The site on this target, a bacterial Rho termination factor-like N-terminal domain-containing protein, is a largely helical surface crowded with lysine and arginine. A binder must accommodate a dense strip of positive charge while finding nonpolar contact on a few hydrophobic residues and the long stems of the basic side chains. All structures and binding outcomes here come from computation, not measurement.

Target sequence: MDLKELRRMTIPKLRDFAKAETELQGVGGMHKEDLIKAVAKAKDIAYDESHKDASAIHSIKHDIRELKKQKAALLTSSRDPKKLKKFQRKIRRLKRLTRHLAHEVKTTQAAQAAAPAQAAAPAPTPPAAG

Starting binder, an 80-residue minibinder: PSVLELEFAADQIVEDTSDDLLDNVLDATEKSKKDFEARAMRALKKLIKDYPDYEDDIMDGFNEARDDIFEIVYEVKAAQ

Predicted structure:
Amino acid sequence: MDLKELRRMTIPKLRDFAKAETELQGVGGMHKEDLIKAVAKAKDIAYDESHKDASAIHSIKHDIRELKKQKAALLTSSRDPKKLKKFQRKIRRLKRLTRHLAHEVKTTQAAQAAAPAQAAAPAPTPPAAG
Amino acid sequence: PSVLELEFAADQIVEDTSDDLLDNVLDATEKSKKDFEARAMRALKKLIKDYPDYEDDIMDGFNEARDDIFEIVYEVKAAQ
């Protein structure tokens, strides 16, 4: 049982699991993310915030693809070099941000894997660069 | 300052220096590209002097921005 399995459960199934496999109380009133965190703590499953960074990386990579389309359209239409520069700068800055976030995810996972009393967290894999 | 902030500062130096090259993009030569790079490098050396432990990160930001400017010159000229 790992964090990804908990995140895939529907709220009713997660409540049934919490009720059957933990001593948590008040599970019917908890939001899904709070319930996942509580169950992970009760089952000694490593809970980490790095899924926020992986989700942000995915969203940013989508934005990069859209900007590349806009730059390509500009290149075929006006070919304004200063406007091309602005699009390329935005793309370059977003790529740097994704590299930074991916490094933070790796650093968090390495720290958790080095703790022998903790179960290894699932390794999020950033999407391949588009 | 963070590594990311220093990379962005190097990026800004290239951005600010590139306007003369891009204003004359169709007439750009290897000499005009080298002159742009030399001016940007002189400004970059002041940043490296202030943050010598970050020289490699500053150079990475500079090199990526410089390469993008050269690519724009190529793309605009190739679309002629």

The starting design, which is the first lead, meets the site mainly through helices 1 and 3. Each round makes substitutions in the current lead and is judged against it.

## Round 1

With E7->R and F8->M in helix 1, predicted binding is weaker. Binder E7 forms a salt bridge with target R96, and F8 lies against target R93 and R96. Neither replacement keeps a steady contact, and the pose shifts. Arginine may be repelled by R96, but the two effects cannot be separated.

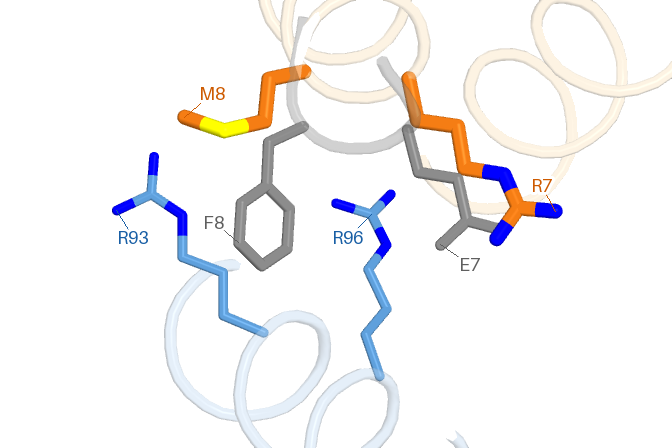
F8->M and E7->R near target R93 and R96, with old side chains in gray, new ones in orange and target residues in blue. The close-ups each come from a single predicted structure, whose polar contacts are dashed; a bond that most other predictions lack is treated as absent in the text.

## Round 2

E7->R paired with E75->V ranks far worse. In helix 3, binder E75 pairs with target K71 and rests against target L75. The variant gives up an acidic partner in both helices, which may explain why it has no reliably modelled binding mode.

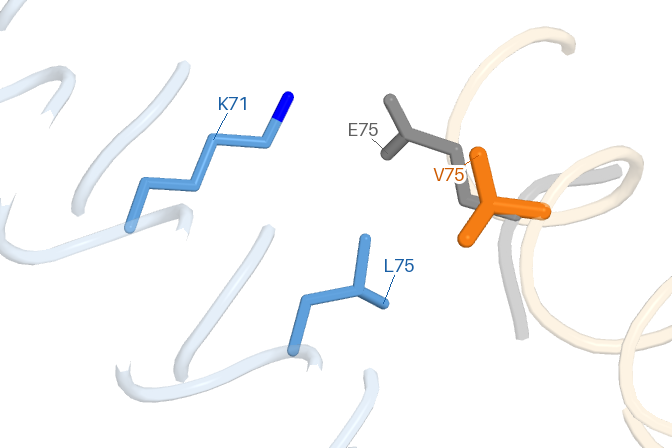
E75->V near target K71 and L75, with the variant overlaid on the lead's pose.

## Round 3

A9->K with E15->D is predicted to bind much worse, and its placement is uncertain. In helix 1, binder A9 has no steady target contact, while E15 bridges to target K85 and lies against R89. Aspartate keeps the charge with less reach, and lysine adds positive charge near a positive site. Either could be responsible.

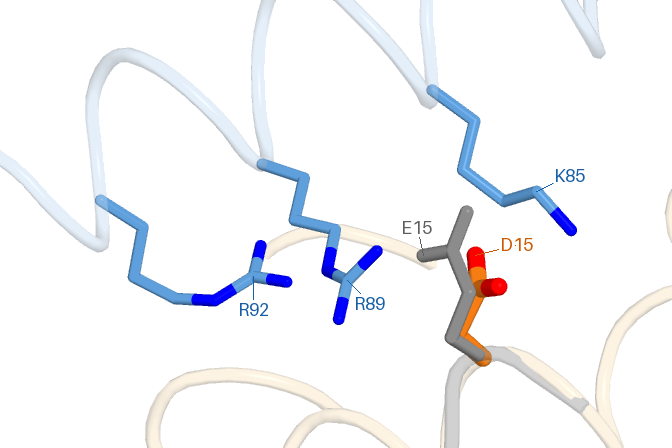
E15->D near target K85, R89 and R92, overlaid on the lead's pose.

## Round 4

Predicted binding is greatly reduced by D19->T and E75->P, with no dependable pose. The substitutions remove the acids that pair with target K85 and K71, respectively. Proline may also distort helix 3, since it cannot donate a backbone hydrogen bond.

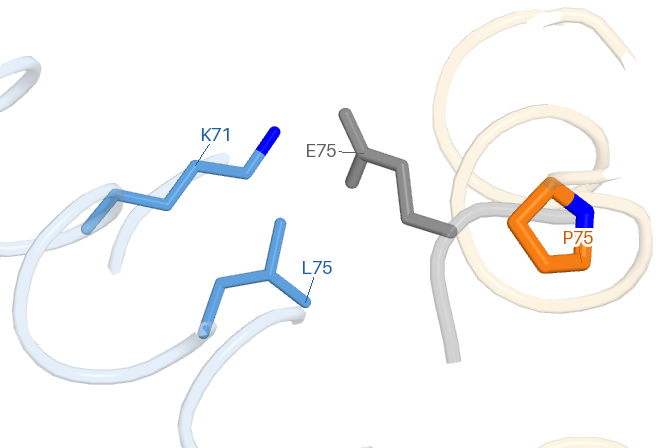
E75->P near target K71 and L75, overlaid on the lead's pose.

## Round 5

E64->Y and D68->N, both in helix 3, rank worse. Binder E64 bridges to target R96 and R99, whereas tyrosine only leans against R92 and R96. N68 turns a salt bridge with target R92 into a hydrogen bond. Binder E15 gains a bridge to R92, apparently too little to offset the lost charges.

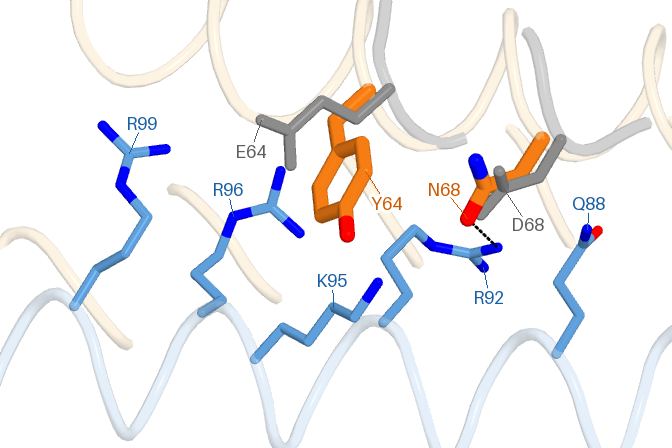
E64->Y and D68->N near target Q88, R92, R96 and R99.

## Round 6

The combination of F8->M and E64->R is predicted to bind far worse. The binder adopts a different pose, with M8 against target K61, T98, R99 and A102 and R64 making no steady contact. Repulsion from target R96 and R99, the former partners of E64, is a plausible cause.

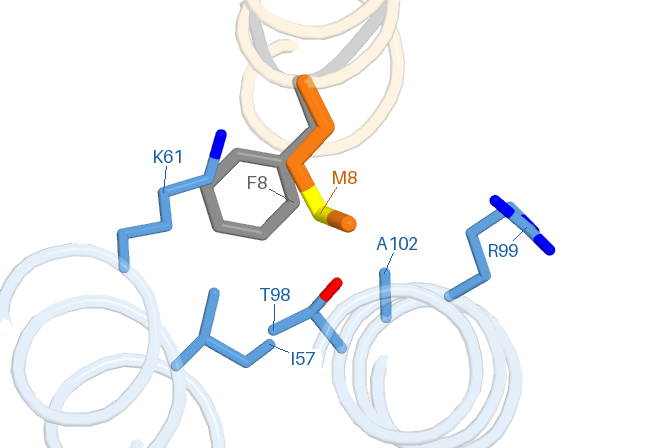
F8->M near target K61, T98, R99 and A102, with the old binder overlaid on the new pose.

## Round 7

After D11->R and L22->E in helix 1, predicted binding is much weaker and the binder cannot be placed with confidence. D11 pairs with target R89, R92 and R96, so arginine reverses the charge within a basic cluster. Glutamate also replaces the nonpolar surface that L22 offers target P81 and K85.

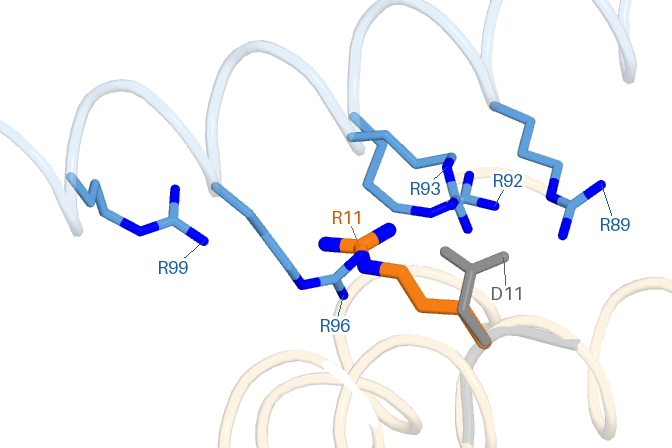
D11->R near target R89, R92 and R96, overlaid on the lead's pose.

## Round 8

With L4->M and E15->D, predicted binding is stronger. Binder L4 touches target R96, while the longer, flexible M4 reaches L97 and H100. D15 retains the backbone hydrogen bond to target K85 but trades the K85 salt bridge for bridges to R89 and R92. Binder V76 loses its contact with target P81.

Both substitutions enter the lead, and neither can take sole credit. The shorter acid can evidently be accommodated, which casts suspicion on A9->K in round 3.

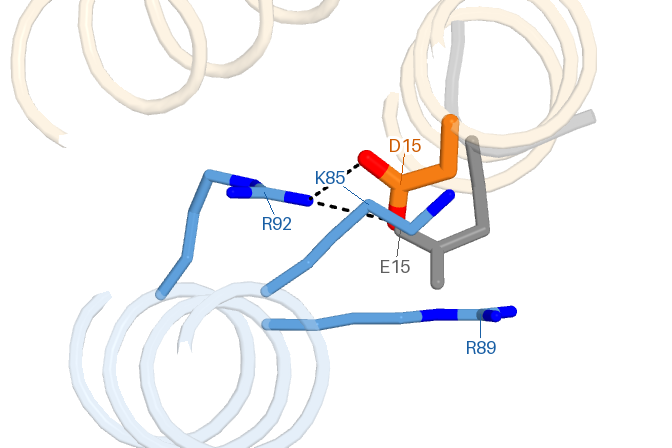
E15->D near target K85, R89 and R92.

## Round 9

A65->V with D68->N in helix 3 ranks worse. Valine touches target R92 as alanine does, while N68 again replaces the R92 salt bridge with a hydrogen bond. Elsewhere, binder E71 gains a bridge to target K71, but binder E7 loses its bridge to R96. The echo of round 5 suggests that charge matters at position 68.

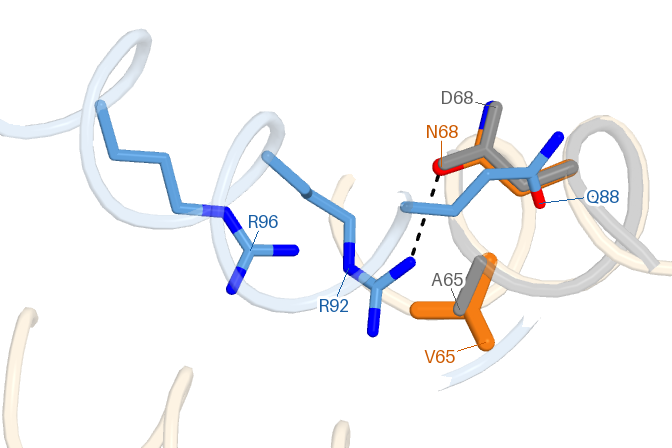
D68->N and A65->V near target Q88, R92 and R96.

## Round 10

Predicted binding is sharply reduced with E7->R and Q12->N. Binder R7 only grazes target R96, and the shorter N12 gives up the hydrogen bond to R89. Every variant carrying R7 has fared poorly, consistent with charge repulsion, although it is never tested alone.

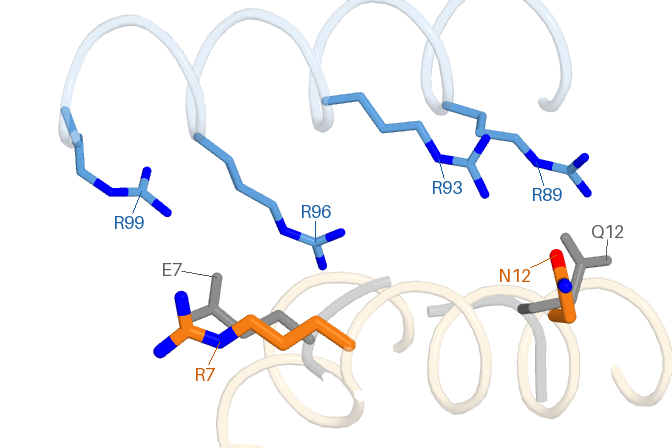
E7->R and Q12->N near target R89, R93 and R96.

## Round 11

M4->I and Q12->E are predicted to bind much worse. The pose changes: binder position 4 leaves target L97 and H100 for A54 and V105, and position 12 leaves R89 for a salt bridge with R99. Branched isoleucine may fit the original patch poorly. Added negative charge clearly does not guarantee a better prediction.

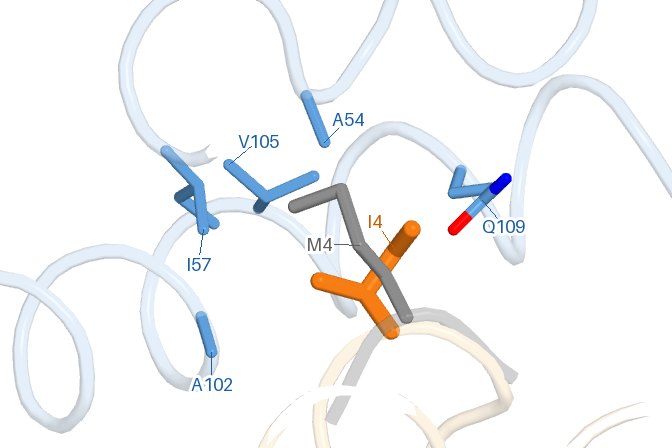
M4->I near target A54 and V105, with the old binder overlaid on the new pose.

## Round 12

With F8->N in helix 1 and A78->M in helix 3, predicted binding is improved. Binder F8 simply rests against target R93. Asparagine keeps that contact and adds a backbone hydrogen bond with R93 and a hydrogen bond to R96, while binder Q12 switches from R89 to R93. A small amide seems well suited to these arginines.

Position 78 makes no steady contact before or after, so N8 is the likelier contributor, though it is not isolated. Both substitutions are carried forward.

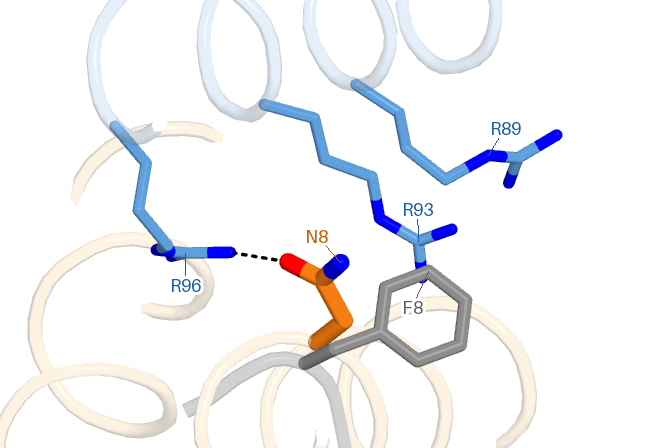
F8->N near target R89, R93 and R96.

## Round 13

D11->N with E75->K ranks far worse and yields no trustworthy pose. In the current lead, D11 bridges to target R92, R93 and R96. Asparagine has a similar shape but no charge, and lysine at binder position 75 would face the like charge of target K71.

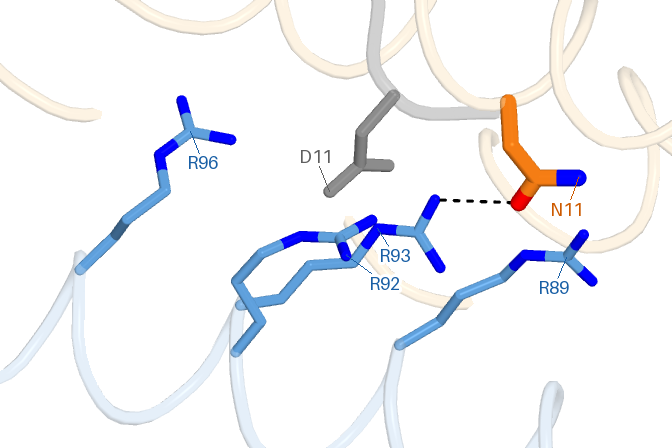
D11->N near target R89, R92, R93 and R96.

## Round 14

For D11->L and D68->N, predicted binding is much weaker, and the arrangement of the complex is uncertain. Both original aspartates pair with target R92, from different helices. Neutralizing them probably leaves the arginine cluster poorly compensated.

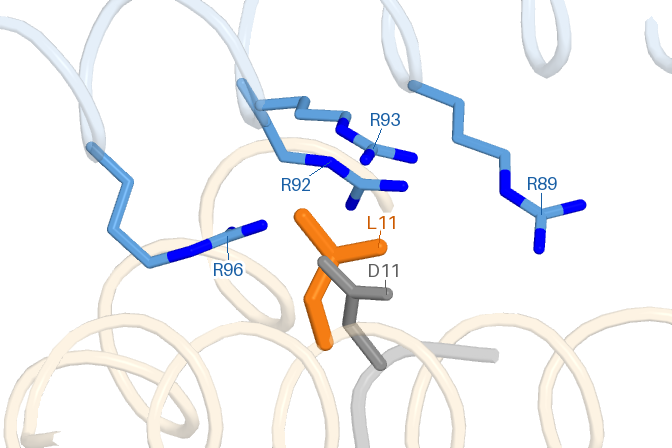
D11->L near target R89, R92, R93 and R96.

## Round 15

T17->Y in helix 1 and D27->S in a loop leave predicted binding essentially unchanged. Neither position has a steady target contact in either form, which suggests that an acid outside the interface is dispensable. The lead is retained.

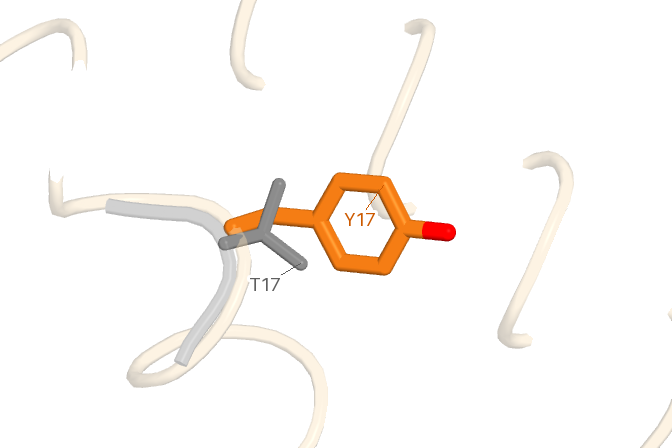
T17->Y, with no target residue close enough to be drawn.

## Round 16

D11->E together with V76->K is predicted to bind far worse. Binder E11 keeps the bridges to target R92, R93 and R96. K76, replacing a valine at the fringe of the interface, contacts target R79 and hydrogen-bonds to the S78 backbone.

However, the binder loses its N8 backbone hydrogen bond with R93, its E75 bridge to target K71 and its A79 contact with target R79. The longer acid or the added positive charge may unsettle the fit.

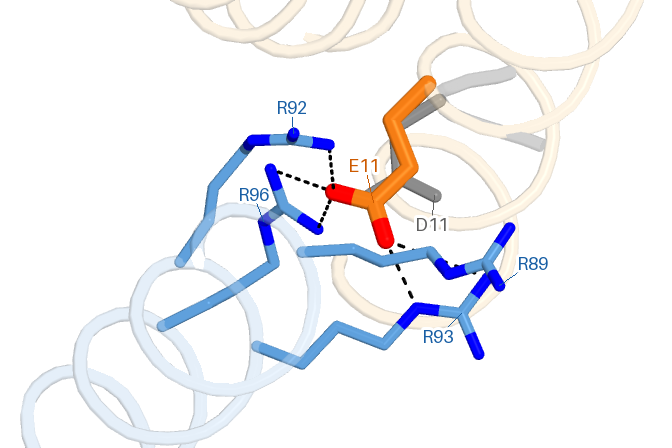
D11->E near target R89, R92, R93 and R96.

## Round 17

With V3->T in helix 1 and L47->F in helix 2, the design ranks about the same. Binder T3 only brushes target H100, and position 47 has no steady target contact either way. Neither substitution is kept.

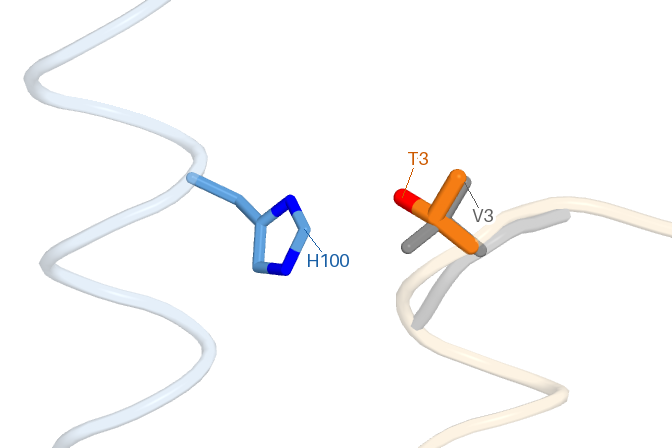
V3->T near target H100.

## Round 18

Predicted binding is greatly reduced by E7->W and D15->N, and no pose is well supported. Binder E7 pairs with target R96, and D15 with R89 and R92. Tryptophan can stack against arginine and asparagine can hydrogen-bond to it, but together they apparently cannot stand in for the acids.

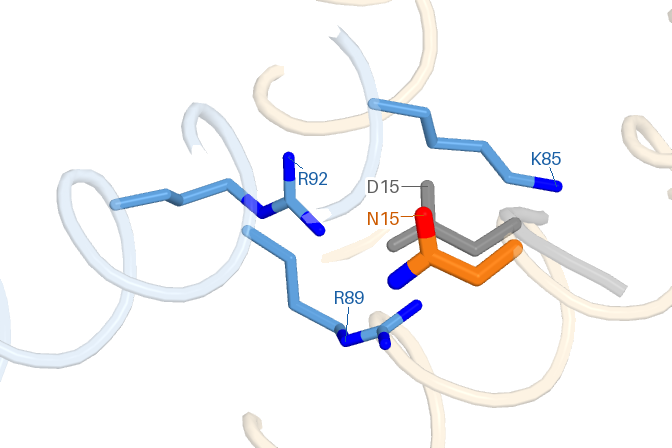
D15->N near target K85, R89 and R92, overlaid on the lead's pose.

## Round 19

M4->Q with Q12->R ranks worse. Polar Q4 makes only glancing contact with target L97 and H100, where methionine sits snugly. R12 loses the hydrogen bond to target R93, perhaps through repulsion. The backbone hydrogen bond between binder N8 and R93 also disappears, although binder G61 gains one with R96.

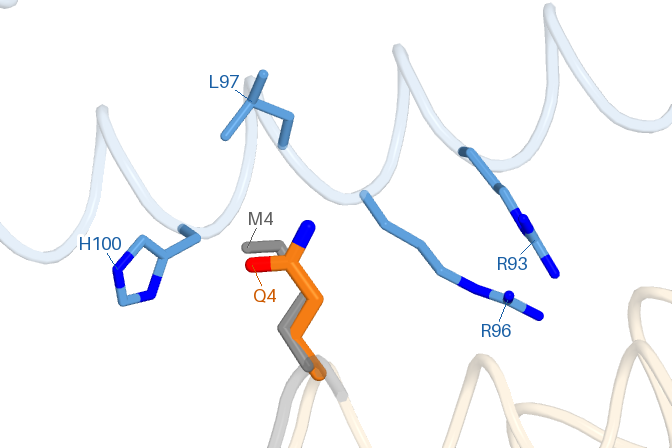
M4->Q near target R93, R96, L97 and H100.

## The final design and what the predictions favor

The best design overall comes from round 12 and carries L4->M, F8->N, E15->D and A78->M. It is predicted to bind far better than the start, with a confidently modelled interface.

Final binder: PSVMELENAADQIVDDTSDDLLDNVLDATEKSKKDFEARAMRALKKLIKDYPDYEDDIMDGFNEARDDIFEIVYEVKMAQ

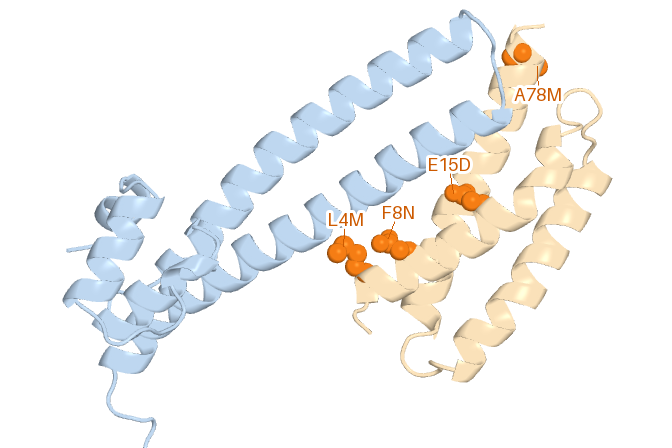
The final complex, with the target in pale blue, the binder in pale orange and side chains that differ from the start as orange spheres.

The predictions favor acids placed directly opposite the target's basic residues. Binder E7, D11, D15, E64 and D68 cover the arginines from R89 to R99, while D19, D23 and E75 meet target K85, K82 and K71. Small polar groups complete this network, with binder N8 engaging R93 and R96, Q12 engaging R93 and S18 engaging K85.

Nonpolar contacts flank the cluster. The favored design has a flexible methionine at position 4 against target L97 and H100, and binder L22, I69 and I72 against the patch formed by P81, L84 and the stem of K85.

Because substitutions come in pairs, and some positions are never varied, individual preferences remain inferences. The predictions argue against neutralizing or reversing interface acids, adding lysine or arginine near the site, and placing proline in a contact helix. Even a substitution that preserves or adds negative charge needs checking for its effect on the pose and on neighboring contacts.